# Reading a minibinder's interface with a carboxymuconolactone decarboxylase family protein

The target is a protein of the carboxymuconolactone decarboxylase family.

Target sequence: MNNNTTTTPTTTTHPPNIREQHGAEVMRTLGIDPDGIVAGMAPLDERFGHTIVEYVFGEIVGRPELDLRTRQLATLAILTTLGGCEAQLELHLAATLRAGATRSEIVALLTHVSAYAGIPRVMNALNVAKRVLPPAADGPSTT

The binding site spans several helices and nearby loops, mixing charged side chains with nonpolar ones. Facing it is a helical minibinder of 90 residues.

Starting binder: VSLFDDDDDDDEIAERLIELTLDVIDEANEKLAELGDEDAELKRRFNNTIGLTTESDLRRIAENSPNGIEALRDLLAVARFFLEEIERRQ

A model of the two together, with the target as the first chain:
Amino acid sequence: MNNNTTTTPTTTTHPPNIREQHGAEVMRTLGIDPDGIVAGMAPLDERFGHTIVEYVFGEIVGRPELDLRTRQLATLAILTTLGGCEAQLELHLAATLRAGATRSEIVALLTHVSAYAGIPRVMNALNVAKRVLPPAADGPSTT
Amino acid sequence: VSLFDDDDDDDEIAERLIELTLDVIDEANEKLAELGDEDAELKRRFNNTIGLTTESDLRRIAENSPNGIEALRDLLAVARFFLEEIERRQ
């Protein structure tokens, strides 16, 4: 029974916003704008935008047992294997760089997937990666 | 001859990379603000890839990532890639 006088929609009221605050912090560390995700979903379902922030980032990705860099590399592997996730893959490629993985580590991870999930989806993922990852950096002799 | 062949200079390399990356991001943001609606997709890509990167983010990478210096060089390269793309639109 709700004694609150606020005109809240009839949707489920979430517990205190600790998960949402944590999710937003995790997203910002990854360079993903939490307000942008919510605004992008708002024309269809703003609650789902909040669910992404709270659940995906606050409850799962933000857990301390595995660091963000490792989680993002795993996410790239999953999205590559699923296929058809090119928009999300592009976003997570950028997030993986901002989590501190190198270009060479990301490429190695993507090609690693081909040994277990097949070449065609990895070729599609590498094409997405070309839009995000710079050409290989020159060695130390460059000034 | 390599300019960075002394292990004691890793902190100096990281500081220089952080400064350069932030400078390039700032310049890209300034020039991006001069572009119109026809370049909205480039604006979105920049912001989603590198444009929200802060000094705190770069320091965290330098301090905590296994290959932190290489990761910082990769981010600088991304920032420069976007700056060049933005400049082609001007």

All the structures and binding outcomes here come from a model, and none has been measured. Each step swaps binder residues and compares the result with the baseline, the best design so far.

## Step 1

What happens when proline 66, in a binder loop, changes to histidine?

Prediction: The design ranks far lower. Pro66 rests against the target's Arg69, whereas histidine hydrogen-bonds to the target's Glu105, and the binder shifts position. Proline restricts the backbone, so losing it may loosen the loop. The baseline stands.

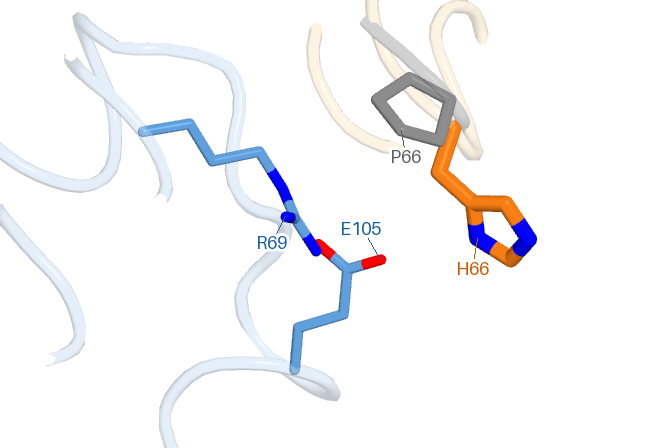
Proline 66 to histidine beside target Arg69 and Glu105, with the old side chain gray, the new one orange and target residues blue. Dashes in these pictures mark polar contacts in a single prediction; some don't hold up in repeat predictions, and the text doesn't count them.

## Step 2

What about phenylalanine 81 to tryptophan, in helix 4?

Prediction: Predicted affinity increases. Phe81 has no steady contact with the target, but tryptophan lies along target Arg131, Val132, Leu133, Pro134 and Pro135. Its larger ring system probably reaches a surface that phenylalanine cannot, and prolines make good partners for an aromatic face. Trp81 joins the baseline.

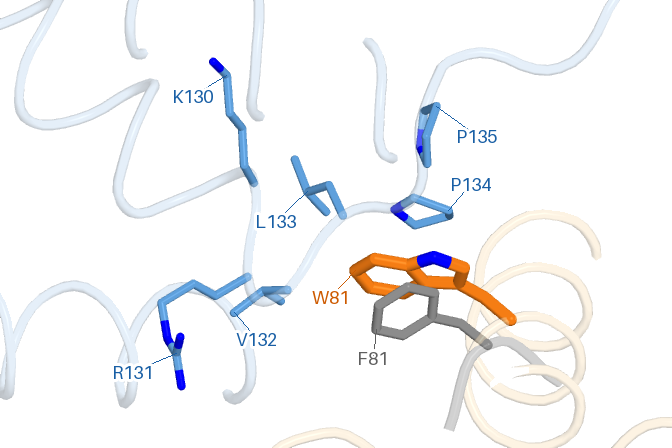
Phenylalanine 81 to tryptophan, with the target stretch from Lys130 to Pro135.

## Step 3

How does serine 65 to valine fare, in the loop before helix 4?

Prediction: It comes out far behind in the prediction. Both residues touch target Gly100, but with valine the binder's Pro66 leaves target Arg69, and its Asn67 loses a hydrogen bond to target Glu105. A branched side chain may distort this loop. Serine stays.

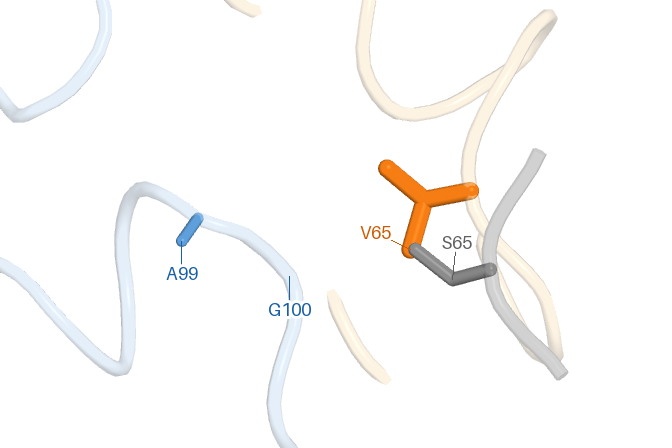
Serine 65 to valine, near target Ala99 and Gly100.

## Step 4

And serine 65 to glutamine?

Prediction: The swap is predicted to be very damaging. The model cannot place this binder with confidence, so there are no new contacts to read. Glutamine is polar like serine but much longer, and may not fit beside target Gly100. The baseline is unchanged.

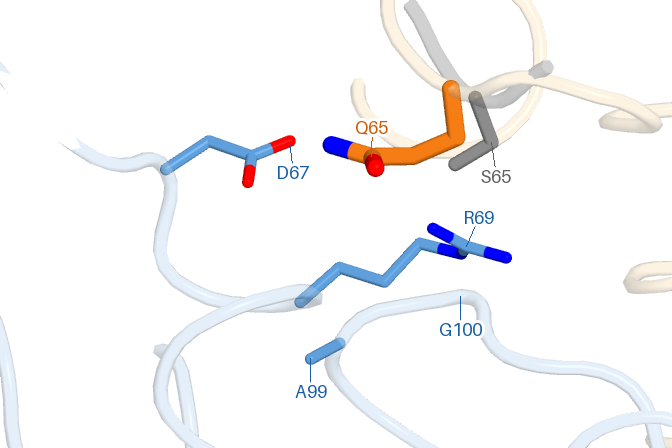
Serine 65 to glutamine, with target Asp67, Arg69, Ala99 and Gly100.

## Step 5

Where does serine 65 to asparagine land?

Prediction: It ranks far below the baseline. Asparagine still touches target Gly100, yet distant contacts disappear: binder Glu41 loses its salt bridge to target Arg131, and binder Trp81 leaves target Pro135. Serine, which remains, may have the particular size and shape needed to seat the loop.

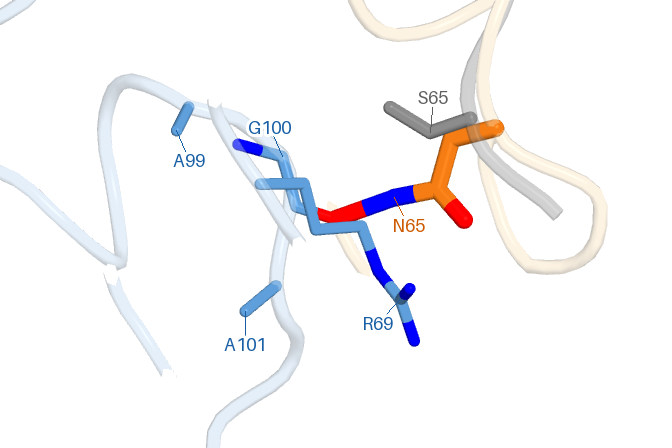
Serine 65 to asparagine, with target Arg69, Ala99, Gly100 and Ala101.

## Step 6

What follows from aspartate 5 to glycine, glutamate 41 to aspartate and leucine 52 to glutamine together?

Prediction: The combination is predicted to be helpful. In helix 2, Glu41 pairs with target Arg131 but also sits near the like-charged target Glu90. The shorter aspartate keeps the salt bridge without that close approach, plausibly easing repulsion.

In the loops, position 5 has no steady target contact either way, and Gln52 only grazes target Arg98. Binder Arg45 now meets target Glu90, and binder Arg60 hydrogen-bonds to the backbone of target Thr29. No swap can be credited alone, and all three enter the baseline.

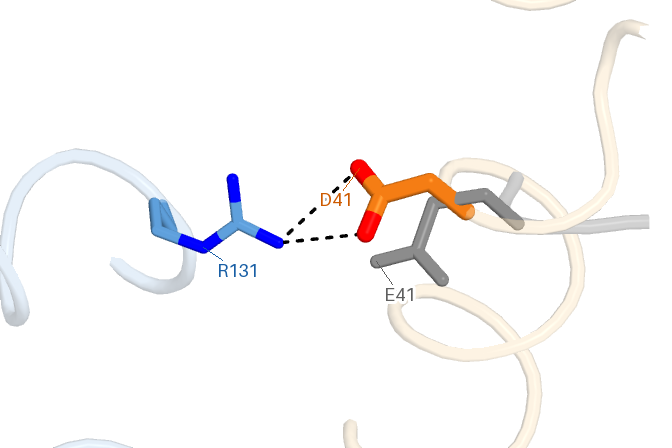
Glutamate 41 to aspartate, beside target Arg131.

## Step 7

What do arginine 44 to methionine, glutamate 70 to threonine and alanine 77 to glycine do as a set?

Prediction: Predicted affinity decreases. Methionine gives up the salt bridge from binder Arg44 to target Glu90. In helix 4, Thr70 still touches target Thr102 but lacks glutamate's hydrogen bond to target Ser104. Position 77 skims target Pro134 either way, though glycine tends to weaken helices. Any of these could contribute, and none is kept.

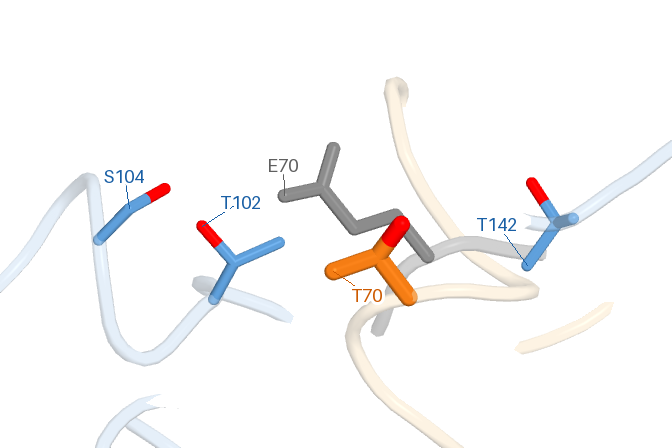
Glutamate 70 to threonine, with target Thr102, Ser104 and Thr142.

## Step 8

How about asparagine 67 to threonine, aspartate 74 to glutamate and leucine 75 to methionine?

Prediction: This design ranks much lower. In helix 4, Glu74 keeps aspartate's contacts with target Thr102 and Arg103 and also reaches target Leu97, which position 75 touches before and after. However, Thr67 loses the loop's hydrogen bond to target Glu105, and binder Glu70 loses its bond to target Ser104. Those polar losses may outweigh the added packing. The baseline holds.

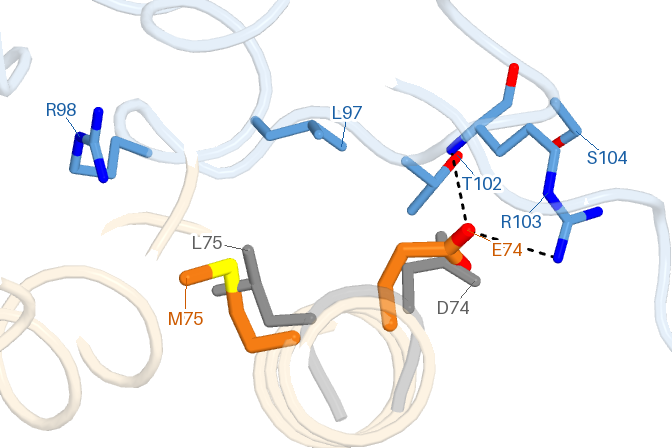
Aspartate 74 to glutamate and leucine 75 to methionine, with target Leu97, Arg98, Thr102, Arg103 and Ser104.

## Step 9

What does threonine 53 to leucine do, in the loop after helix 2?

Prediction: The swap is predicted to be tolerated, ranking about level with the baseline. Threonine hydrogen-bonds to target Arg98, while leucine packs against it. Arginine offers both a polar tip and a hydrocarbon stem, so one interaction may substitute for the other. With no clear gain, Thr53 stays.

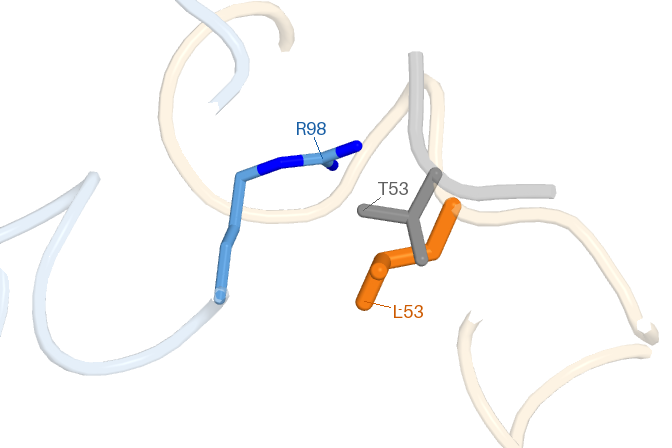
Threonine 53 to leucine, beside target Arg98.

## Step 10

Suppose we pair arginine 44 to glycine with tryptophan 81 to glutamate?

Prediction: The pair is predicted to be severely harmful. No reliable binding arrangement emerges. Glycine removes the side chain that pairs with target Glu90, and glutamate puts a charge where an aromatic ring covered target Arg131 to Pro135. Either could be responsible, and both are dropped.

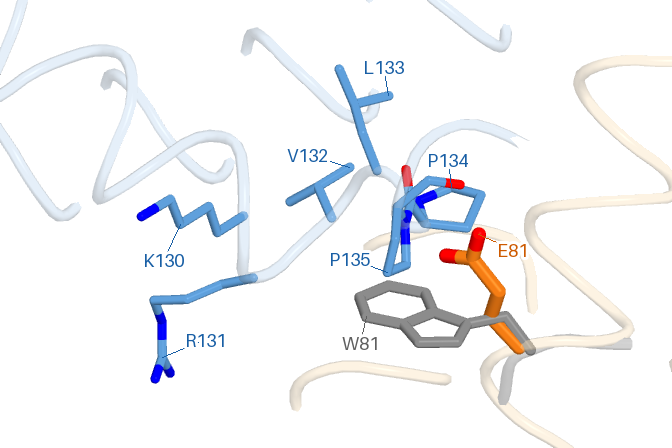
Tryptophan 81 to glutamate, laid onto the earlier design's pose, with target Lys130 to Pro135.

## Step 11

What comes of aspartate 41 to tyrosine, proline 66 to arginine and valine 78 to isoleucine?

Prediction: The trio falls far behind in the prediction. Tyr41 forfeits the salt bridge to target Arg131, and Arg66 brings a positive charge close to target Arg69. In helix 4, Ile78 keeps valine's contact with target Pro134 and adds target Leu97. The poorer charge matching is a plausible cause, though isoleucine's own effect is unknown. Nothing carries forward.

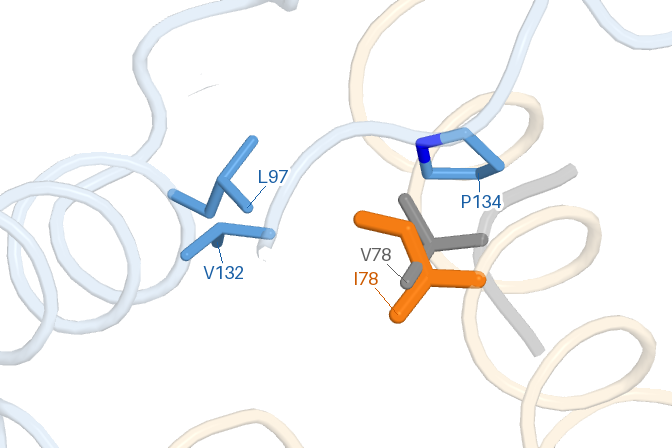
Valine 78 to isoleucine, with target Leu97, Val132 and Pro134.

## Step 12

In helix 3, how do arginine 60 to leucine and isoleucine 61 to phenylalanine fare?

Prediction: Predicted affinity decreases sharply. The binder's placement becomes uncertain. In the baseline, Arg60 hydrogen-bonds to the backbones of target Thr29 and Arg98, which leucine's side chain cannot do. Ile61 fits against target Arg98 and Gly100, where a phenyl ring may be too bulky. Neither swap is retained.

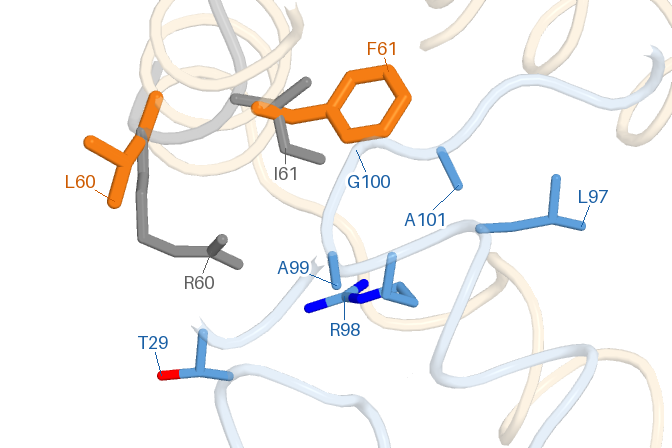
Arginine 60 to leucine and isoleucine 61 to phenylalanine, with target Thr29 and Leu97 to Ala101.

## Step 13

What if we combine aspartate 41 to glutamine, arginine 44 to methionine and aspartate 74 to leucine?

Prediction: The variant ranks far lower. The model finds no convincing way to dock it. The swaps neutralize the binder's salt-bridge partners for target Arg131 and Glu90, and remove the carboxylate beside the backbone of target Arg103. These polar links probably matter collectively, but their shares cannot be separated. The baseline remains.

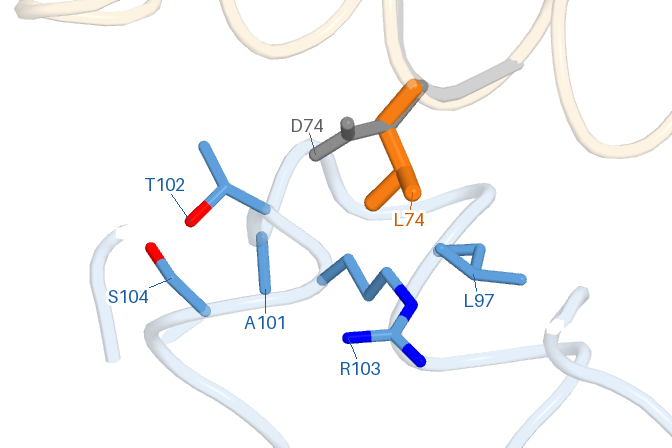
Aspartate 74 to leucine, laid onto the earlier design's pose, with target Leu97 and Ala101 to Ser104.

## Step 14

What is the effect of arginine 45 to asparagine, in helix 2?

Prediction: It is predicted to be highly damaging. Arg45 lies against target Glu90 and Arg131 and hydrogen-bonds to the latter's backbone, despite their like charges. Asparagine makes no steady contact, and binder Asp41 loses its salt bridge to target Arg131 too. Arginine's reach appears to support this whole polar cluster, and it stays.

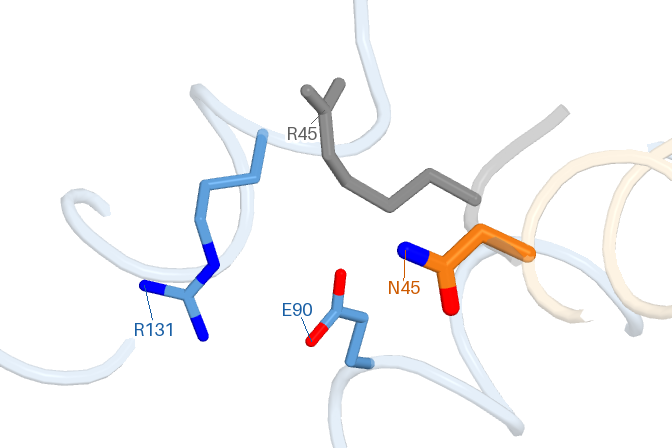
Arginine 45 to asparagine, with target Glu90 and Arg131.

## Step 15

Where do proline 66 to glutamate and valine 78 to phenylalanine leave us?

Prediction: The design comes out far behind in the prediction. Glu66 makes no steady contact, even though target Arg69 has the opposite charge. Phe78 trades target Pro134 for Ala94, Leu97 and Val132. The binder shifts, gaining a salt bridge from its Arg45 to target Glu90 but losing the Asp41 and Arg45 bonds to target Arg131. A looser loop or the larger ring could drive this movement. Both swaps are discarded.

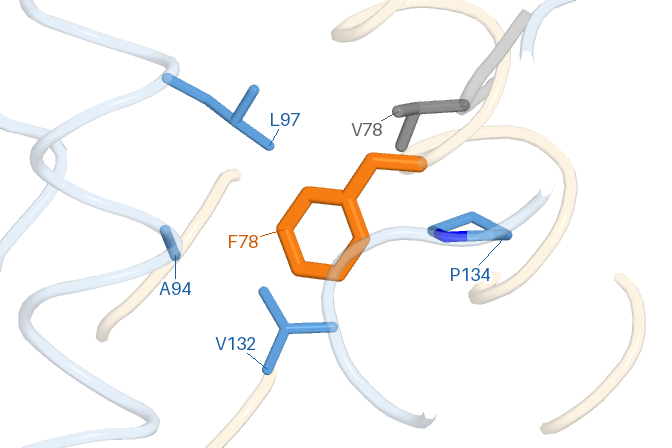
Valine 78 to phenylalanine, with target Ala94, Leu97, Val132 and Pro134.

## Step 16

What about serine 65 to alanine with tryptophan 81 to lysine?

Prediction: There is a large decrease in predicted affinity. Ala65 still touches target Gly100 but lacks serine's hydroxyl. Lys81 replaces broad aromatic packing with hydrogen bonds to the backbones of target Arg131 and Leu133, and binder Asp41 loses its salt bridge. Those bonds may be a poor exchange for the ring, although alanine could also be costly. The baseline is kept.

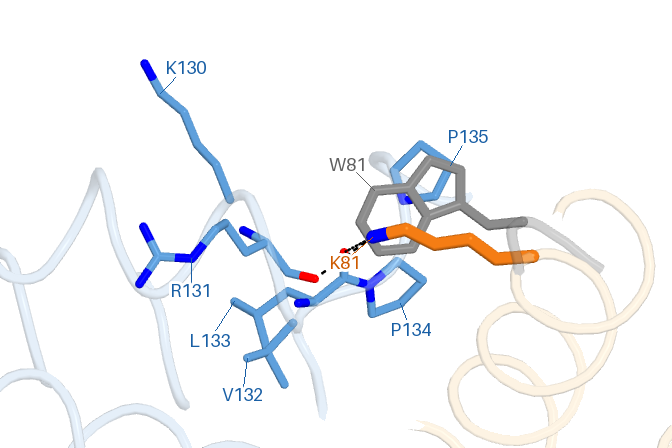
Tryptophan 81 to lysine, with target Lys130 to Pro135.

## Step 17

How do asparagine 48 to glutamine and arginine 89 to alanine fare together?

Prediction: The pair comes out ahead in the prediction. In helix 2, Gln48 keeps its backbone hydrogen bond to target Arg98, and its longer side chain also hydrogen-bonds to target Glu90 and touches Leu91. Position 89, near the binder's end, has no steady target contact either way, while binder Leu75 loses contact with target Leu97. Glutamine's reach is a plausible explanation, though it is not tested alone. Both swaps join the baseline.

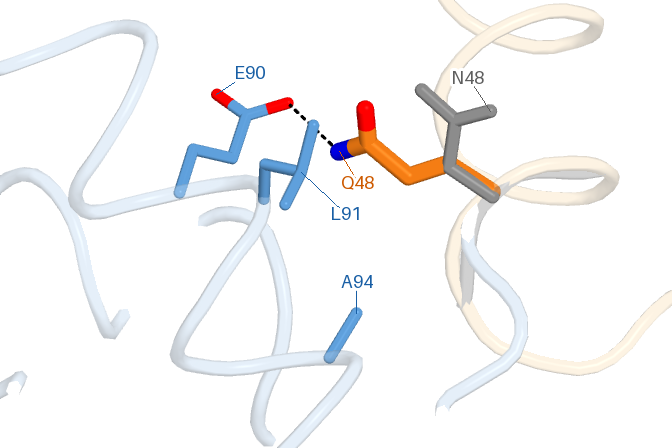
Asparagine 48 to glutamine, with target Glu90, Leu91 and Ala94.

## Step 18

What happens with isoleucine 50 to lysine, in the loop after helix 2?

Prediction: The swap is predicted to be very harmful. Both side chains only brush target Arg98. Binder Leu75 regains target Leu97, while binder Arg60 stops packing against target Thr29. These small changes do not explain so large a drop. Isoleucine stays.

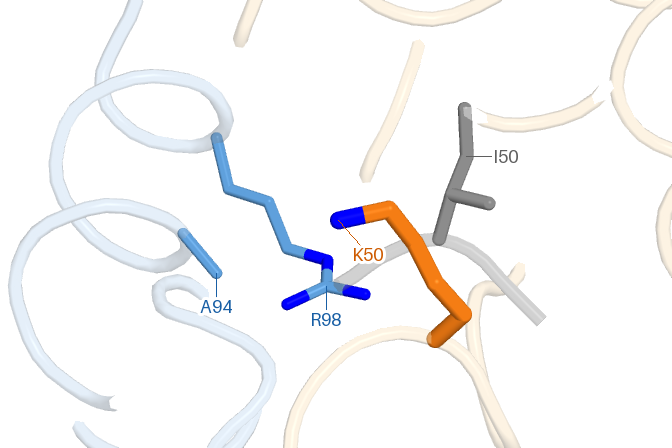
Isoleucine 50 to lysine, with target Ala94 and Arg98.

## What this target wants

The best design comes from step 17 and carries Gly5, Asp41, Gln48, Gln52, Trp81 and Ala89. It ranks far higher than the start, and its interface is predicted with confidence.

Final binder: VSLFGDDDDDDEIAERLIELTLDVIDEANEKLAELGDEDADLKRRFNQTIGQTTESDLRRIAENSPNGIEALRDLLAVARWFLEEIERAQ

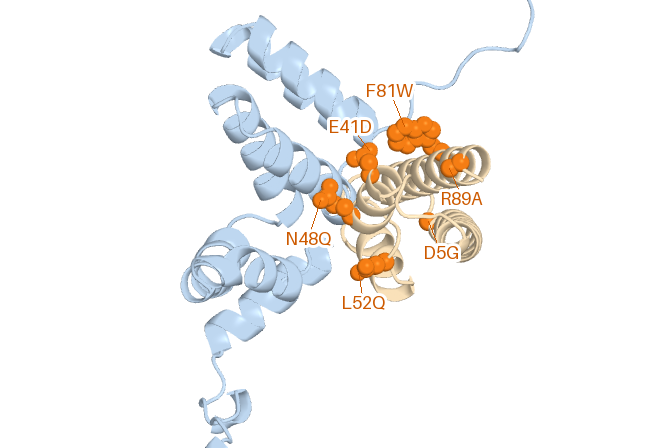
The final complex, with the target pale blue, the binder pale orange and side chains that differ from the start as orange spheres.

The predictions favor a broad aromatic side chain at binder position 81, covering target Arg131 to Pro135. Around target Glu90 and Arg131, they favor a polar cluster on helix 2: a short acid at 41, arginines at 44 and 45, and glutamine at 48. Of these, only Arg45 is tested alone.

Near target Gly100, Arg69 and Glu105, the favored binder loop keeps a small serine at 65, a rigid proline at 66 and a hydrogen-bonding asparagine at 67. Grouped swaps also suggest keeping binder Arg60 and Ile61 near target Thr29 and Arg98, the acidic Glu70 and Asp74 along target Thr102 to Ser104, and a compact Val78 against target Pro134. Binder position 53 accepts either threonine or leucine.

The predictions argue against bulk at 65, replacing Pro66, shortening Arg45 and placing lysine at 50. With less certainty, they disfavor a charge at 81 and neutralizing the salt bridges of helix 2. New contacts count for little in these models when established ones are lost along the way.